User: Which surface does this nanobody cover on its target, a bacterial DUF4258 domain-containing protein?

Target: MPLNIEIIGSLAAGDQIALKRHSIVRMRQRRISADEVKEALLSCRLIEDYPTDRPLPSGLVLGYTANDRVIHVVVAIDEDEPMLWVITVYEPTIDEWEEGFDRRRTV

Starting nanobody: QVQLQESGGGLVQAGGSLRLSCAASGNISSILEMGWYRQAPGKEREFVAGIEFGIIFYADSVKGRFTISRDNAKNTVYLQMNSLKPEDTAVYYCAAHTRNPFIDYWGQGTQVTVSS

A model of the two together, with the target as the first chain:
């Protein structure tokens, strides 16, 4: 089943967000705040879907901060708790992503 | 489940170079980042270098001397270590961060010894 983008936005709005320890480290290194992550998740688009991931289905979403910073967030969704897990977050680069940052470059 | 196998460690004189390799197998499509950590005797394991979504990070102590690269066709990450110092002596561990929210994967480690 594909991830439900409306569930992602709803969980973010309700502050049902958990951060994987790795994502906390990368947020500090990349200077991306928890507020910016929430801003991006509130109006994000799903750009890759991994519905068969275990232990939880996961996906890659694209969102924008209030200051128009583009970020990608890797999420996993626990629909039973419920909880939105933030696995990692980064600013995509043109070296790896086509313009618009929603499609991987070939090769 | 991901398996990581390091190679390339050894003994080298100060100022020398070594290249470490780490081959990944198993559920490799779930890997978000591959990178290197090290642990010297009596010290905590520390981050050295990593690649996540094309973004490369280095610890300050190795910037300008170490280069991380990845060969996607071989599912292998490399750490080129130049201008080695005795302070770089450690067990170097390959690590993979995946989409699993709860665990990461580690290699067995490879010893790097830099003699003065």
């Amino acid at each position: 089943m594909p991830l439900n983008i409306e569930i992602i936005g709803s969980l973010a709005a309700g502050d049902q967000i958990a951060l994987k320890r790795h994502s906390i480290v990368r947020m500090r290194q990349r200077r991306i705040s928890a507020d910016e992550v929430k801003e991006a998740l509130l109006s994000c688009r799903l750009i890759e879907d991994y519905p068969t991931d275990r232990p939880l289905p996961s996906g890659l979403v694209l969102g924008y901060t209030a200051n128009d910073r583009v970020i990608h967030v890797v999420v996993a969704i626990d629909e039973d708790e419920p909880m939105l897990w933030v696995i990692t977050v980064y600013e995509p680069t043109i070296d790896e992503w086509e313009e618009g940052f929603d499609r991987r470059r070939t090769v | 489940q991901v398996q990581l196998q390091e190679s390339g460690g050894g003994l080298v004189q100060a100022g020398g170079s070594l290249r470490l390799s780490c081959a990944a197998s198993g559920n490799i499509s779930s890997i978000l980042e591959m990178g290197w950590y090290r642990q010297a005797p009596g010290k905590e394991r520390e981050f050295v270098a990593g690649i996540e979504f094309g973004i490369i990070f280095y610890a300050d102590s190795v910037k300008g001397r170490f280069t991380i690269s990845r060969d996607n066709a071989k599912n292998t990450v490399y750490l080129q270590m130049n201008s080695l110092k005795p302070e770089d002596t450690a067990v170097y561990y390959c690590a993979a961060h995946t989409r699993n929210p709860f665990i990461d994967y580690w290699g067995q480690g490879t010893q790097v010894t830099v003699s003065s």

Reply: It covers a basic helical patch (H22, R26, R30), a largely hydrophobic strand surface (V74, A76, W85, Y90), and loops bearing K20, D53 and P55. Numbering is sequential along each chain rather than by an antibody scheme. Every structure and outcome here is computed, with no laboratory measurement behind it.

User: Start with N100T+P101S in the binder's CDR3. N100 has a backbone hydrogen bond with target K20 and touches P55, while P101 rests on target P55, A76 and W85. Should this bind worse than the starting design?

Reply: No, it is predicted to bind about the same, so the start remains the working design. T100 touches target D53, and the backbone of S101 bonds with K20. The new contacts may offset the lost packing.

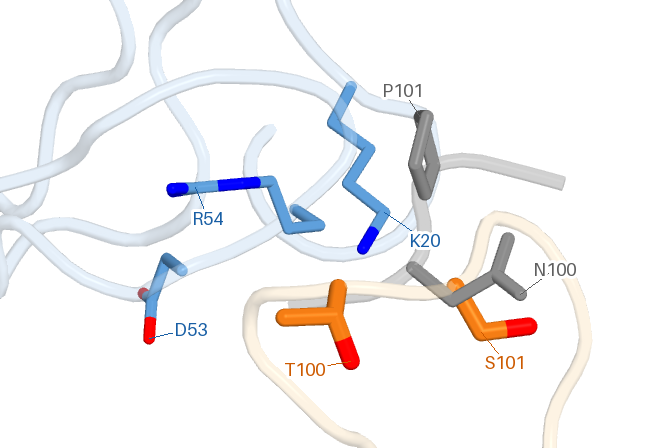
N100T+P101S near target K20, D53 and R54, with the old binder overlaid on the new pose (old side chains gray, new orange, target blue). Throughout, dashed lines are the polar contacts of just the one model drawn; the text counts only contacts that most of the models share.

User: Could P101W, replacing that proline against target P55, A76 and W85, weaken the interaction?

Reply: Yes, the prediction is weaker, and the swap is dropped. Tryptophan touches more of the target, including R54, L56 and I87, but binder T98 loses its bond to K20 and R99 loses S58. The bulky ring probably displaces its neighbors.

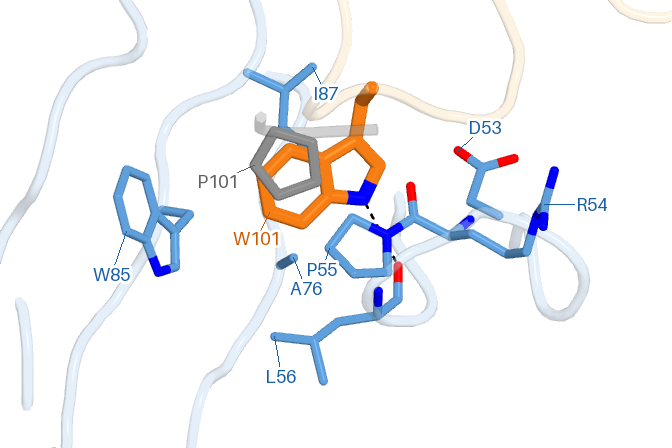
P101W among target R54, P55, L56, W85 and I87.

User: What would you anticipate from I28T+T98E? Binder I28, in CDR1, has no lasting contact, and T98, in CDR3, bonds to target K20 through its backbone.

Reply: A predicted improvement, making this the working design. T28 stays off the target, E98 keeps the backbone bond, and binder P101 shifts from P55 to I87. These contacts do not explain the gain or show which swap provides it.

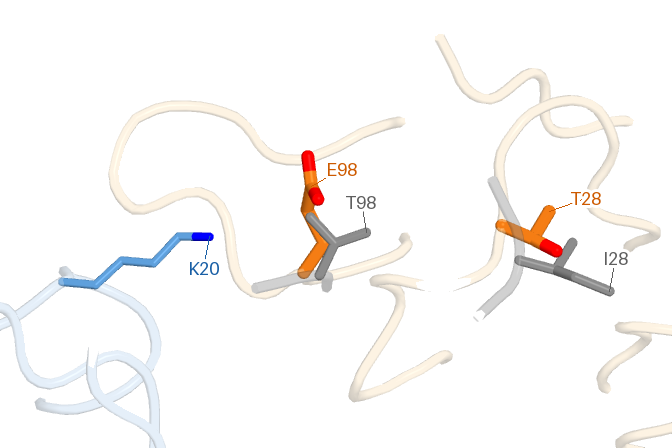
I28T+T98E, with target K20.

User: In CDR1, binder E33 touches target H22 and forms a salt bridge with R26. In CDR3, R99 pairs with target D53, hydrogen-bonds to S58 and lies against Y50 and V74. Should E33N+R99F bind worse than the working design?

Reply: Yes, far worse in the prediction, so neither swap stays. No reliable complex emerges. Removing both salt bridges is a plausible cause, though this step cannot separate them.

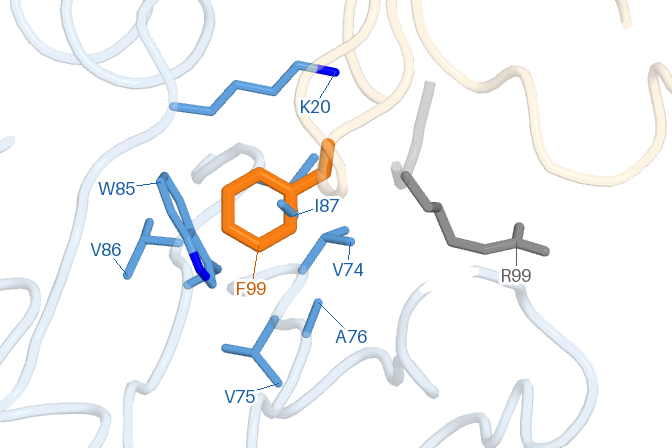
R99F overlaid on the earlier pose, near target V74, W85 and I87.

User: Binder L32, in CDR1, leans on target V74. Could L32W weaken binding?

Reply: Yes, it is expected to weaken it greatly, and leucine stays. The variant finds no convincing placement, perhaps because tryptophan is too large for the space against the strands.

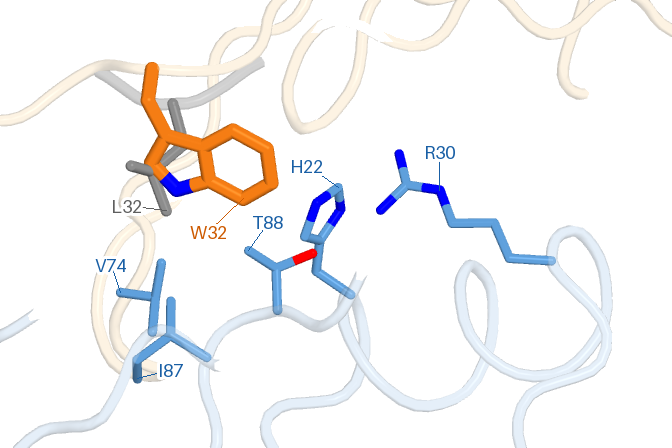
L32W overlaid on the earlier pose, near target H22, V74 and I87.

User: Binder F53, in CDR2, sits against target V74 and Y90. What do you expect from F53R?

Reply: A steep predicted decline, with no dependable pose, so it is set aside. Arginine would bring a charge onto a hydrophobic patch, which likely costs more than it returns.

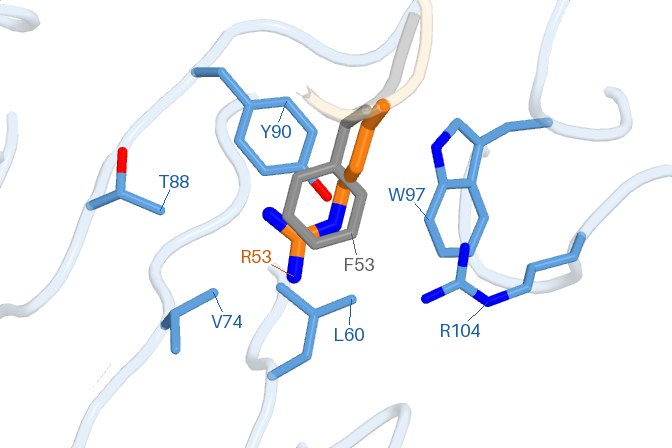
F53R overlaid on the earlier pose, near target V74, Y90 and R104.

User: F53V+F57E changes that same phenylalanine and another in CDR2, F57, which touches target Q29. Should it bind worse than the working design?

Reply: No, it is predicted to bind better and becomes the working design. V53 nestles against target Y90 and W97, while E57 forms a salt bridge with R30. Valine keeps its site hydrophobic and glutamate complements the basic helix, so either or both could contribute.

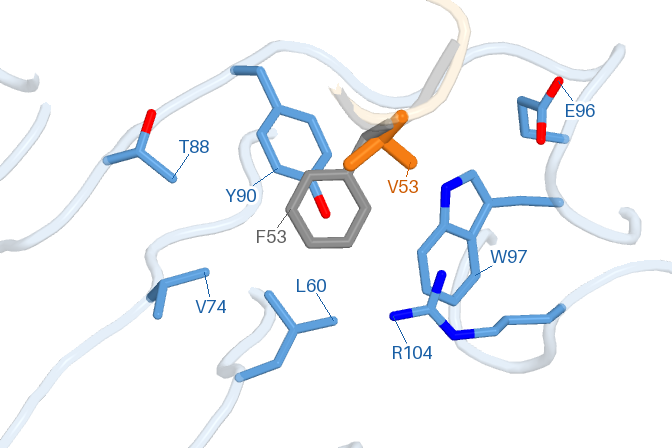
F53V near target V74, Y90 and W97.

User: Could V53P+R99P weaken the interaction? Binder V53 contacts target Y90 and W97, and R99 still engages Y50, D53, S58 and V74.

Reply: Yes, severely in the prediction, and the pair is discarded. No trustworthy complex forms. Proline cannot replace arginine's charge or reach, and either proline might distort its loop.

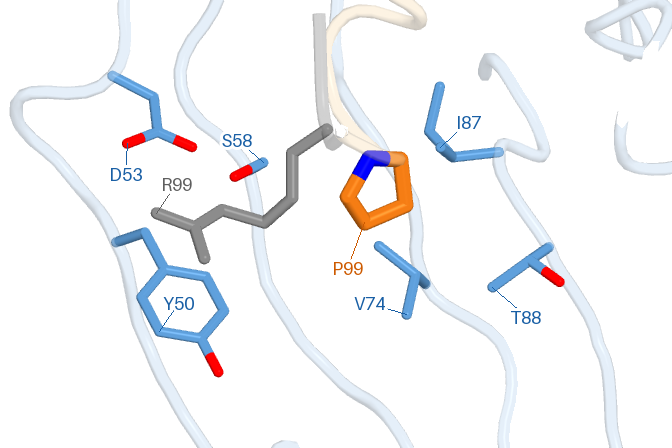
R99P overlaid on the earlier pose, near target Y50, D53 and S58.

User: What would you anticipate from L32G+E33H? Binder L32 now touches target V74 and I87, and E33 meets H22 and R26.

Reply: A large predicted decline, so both are rejected. G32 has no stable contact, and H33 only grazes R26. Binder E52 picks up a salt bridge to R26, but that apparently cannot make up for the missing leucine and acid, whose separate costs are unknown.

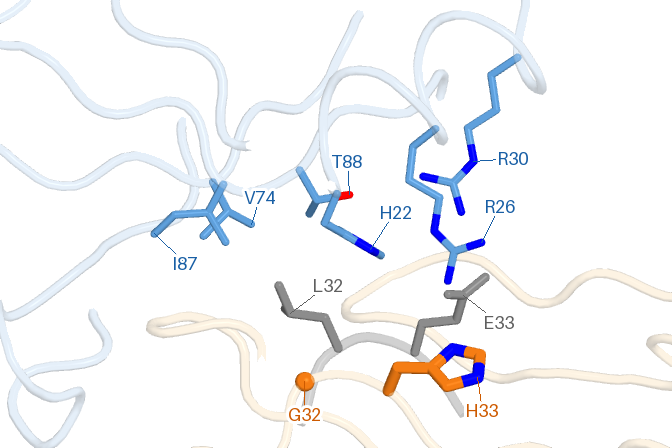
L32G+E33H near target H22, R26, V74 and I87.

User: Binder G54, in CDR2, just brushes target E96, while N100 bonds to K20 and touches P55. Should G54F+N100S bind worse than the working design?

Reply: Yes, it is modelled as far worse and is not kept. F54 rests on target E96, and S100 retains the K20 bond but loses P55. Binder V53 also loses W97. Replacing glycine may strain CDR2, especially as position 100 accepted threonine earlier, but neither swap is isolated.

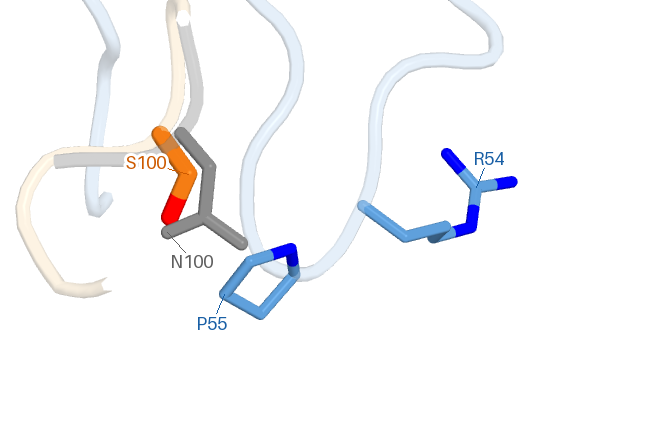
N100S near target R54 and P55.

User: Could P101Y+F102V weaken binding? Binder P101 lies on target A76, W85 and I87, and its CDR3 neighbor F102 on P55, L56 and W85.

Reply: Yes, a sharp loss is predicted, leaving the working design unchanged. The binding pose becomes uncertain. Tyrosine may crowd one site while valine underfills the other.

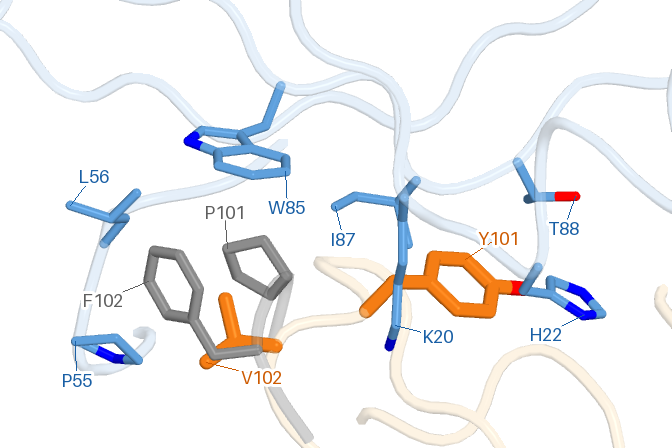
P101Y+F102V overlaid on the earlier pose, near target P55, L56 and W85.

User: In CDR3, binder H97 touches target H22, and I103 has a backbone bond with K20. What do you expect from H97I+I103Y?

Reply: Essentially no predicted change, so the working design stands. I97 still meets H22, while Y103 only skims K20, R54 and P55. Neither original side chain seems indispensable, although opposing effects could cancel.

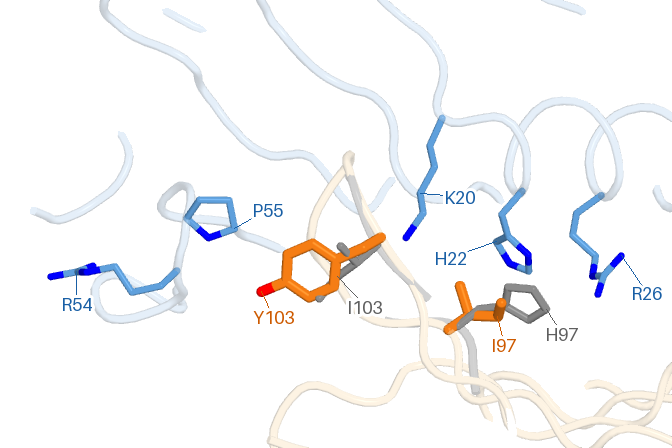
H97I+I103Y near target K20, H22 and P55.

User: Should H97Y, at that same contact with target H22, bind worse than the working design?

Reply: Yes, it is predicted to be worse, and histidine stays. Y97 keeps the H22 contact, but binder N100 leaves P55 for a bond to the R54 backbone, and R99 loses its packing against S58. The larger ring may nudge CDR3 out of place, as isoleucine apparently does not.

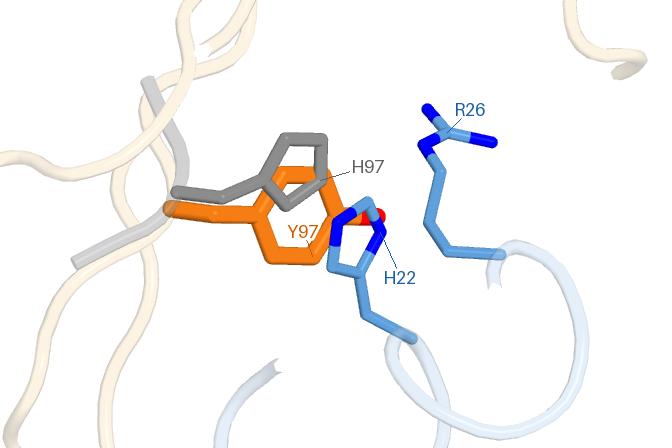
H97Y near target H22 and R26.

User: Could R99F alone weaken the interaction? The arginine still contacts target Y50, D53, S58 and V74.

Reply: Yes, drastically in the prediction, with no credible pose, so arginine remains. Phenylalanine offers packing but neither the D53 salt bridge nor the S58 hydrogen bond. That loss could also explain both earlier pairs that removed R99, leaving the effects of E33N and V53P unresolved.

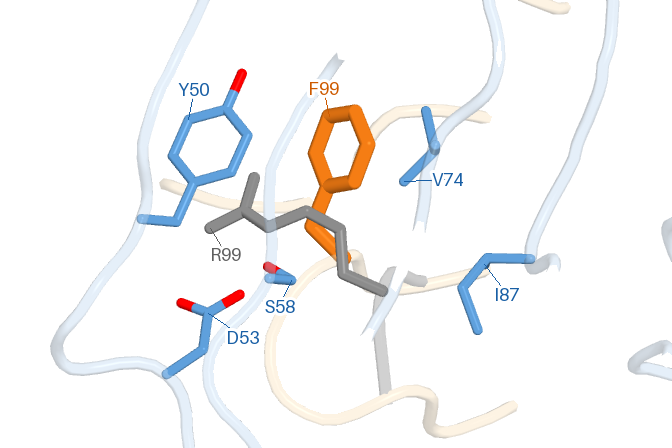
R99F overlaid on the earlier pose, near target Y50, D53 and S58.

User: And what would you anticipate from F102V alone, where the ring meets target P55, L56 and W85?

Reply: A large predicted decline, so phenylalanine is retained. The complex no longer settles reliably. Valine is hydrophobic but probably too short to span those residues, which could account for the P101Y+F102V result too.

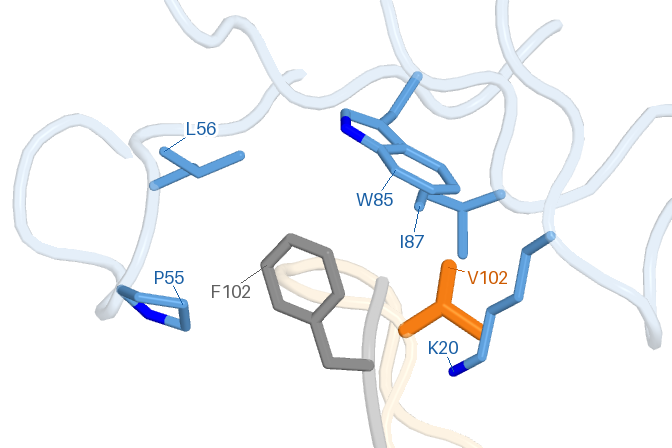
F102V overlaid on the earlier pose, near target P55, L56 and W85.

User: Should E33D+P101Y bind worse than the working design? Binder E33 contacts target H22 and R26, and P101 contacts A76, W85 and I87.

Reply: Yes, it is expected to be far worse, with no well-defined pose, and is dropped. Aspartate keeps the charge but may fall short of R26, while tyrosine may crowd the loop as tryptophan seemed to. Either could be responsible.

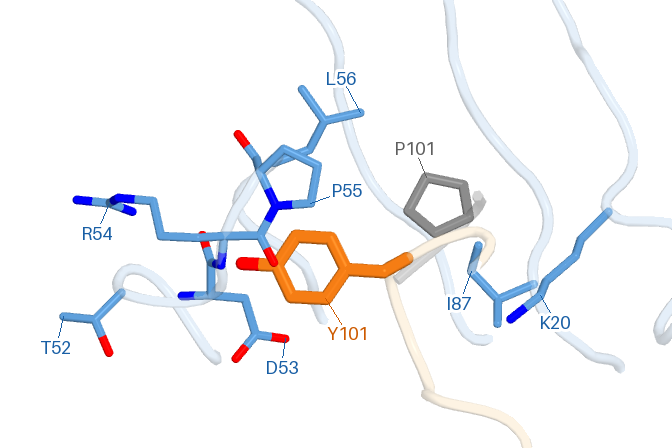
P101Y overlaid on the earlier pose, near target P55, L56 and I87.

User: Binder E98 bonds to target K20 through its backbone. Could E98T, restoring the original residue, weaken binding?

Reply: Unlikely; it is predicted to strengthen it, and this becomes the working design. T98 keeps the bond, and binder P101 regains target P55. Threonine may seat the loop better. This hints that I28T supplied the earlier gain, although CDR2 has changed since then.

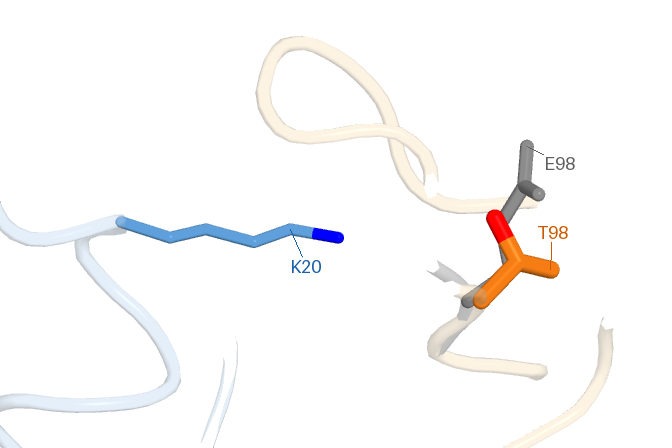
E98T beside target K20.

User: Which design comes out best overall?

Reply: The one carrying I28T+F53V+F57E, predicted to bind far better than the start, with a confidently modelled interface.

Final nanobody: QVQLQESGGGLVQAGGSLRLSCAASGNTSSILEMGWYRQAPGKEREFVAGIEVGIIEYADSVKGRFTISRDNAKNTVYLQMNSLKPEDTAVYYCAAHTRNPFIDYWGQGTQVTVSS

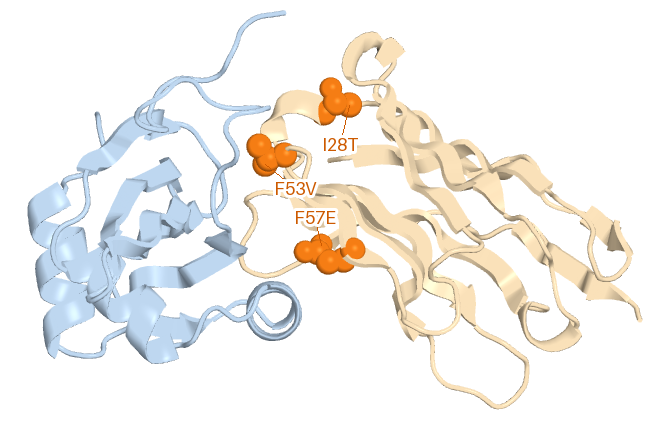
The whole final complex, with the target pale blue, the binder pale orange and side chains that differ from the start as orange spheres.

User: So what does this target want from a binder?

Reply: The predictions favor acids facing the basic helix: binder E33, E52 and E57 all pair with target R30, and E33 also reaches R26. Against the strands they favor modest hydrophobic side chains, with binder L32 on target V74 and V53 on Y90. The V53 and E57 gain is shown only as a pair, and any benefit from T28 appears indirect.

In CDR3, the clearest preferences are arginine at 99, for target D53 and S58, and phenylalanine at 102, for P55, L56 and W85. Compact residues suit 101, and threonine is preferred over glutamate at 98. Target K20 is held by backbone bonds along this loop and a salt bridge from binder D104.

The predictions argue against tryptophan at 32 or 101, tyrosine at 97, arginine at 53, and giving up R99 or F102. Changes at 33 and 54 also fare poorly, though only in pairs. Extra contacts are not favored when they come at the expense of the loop's existing fit.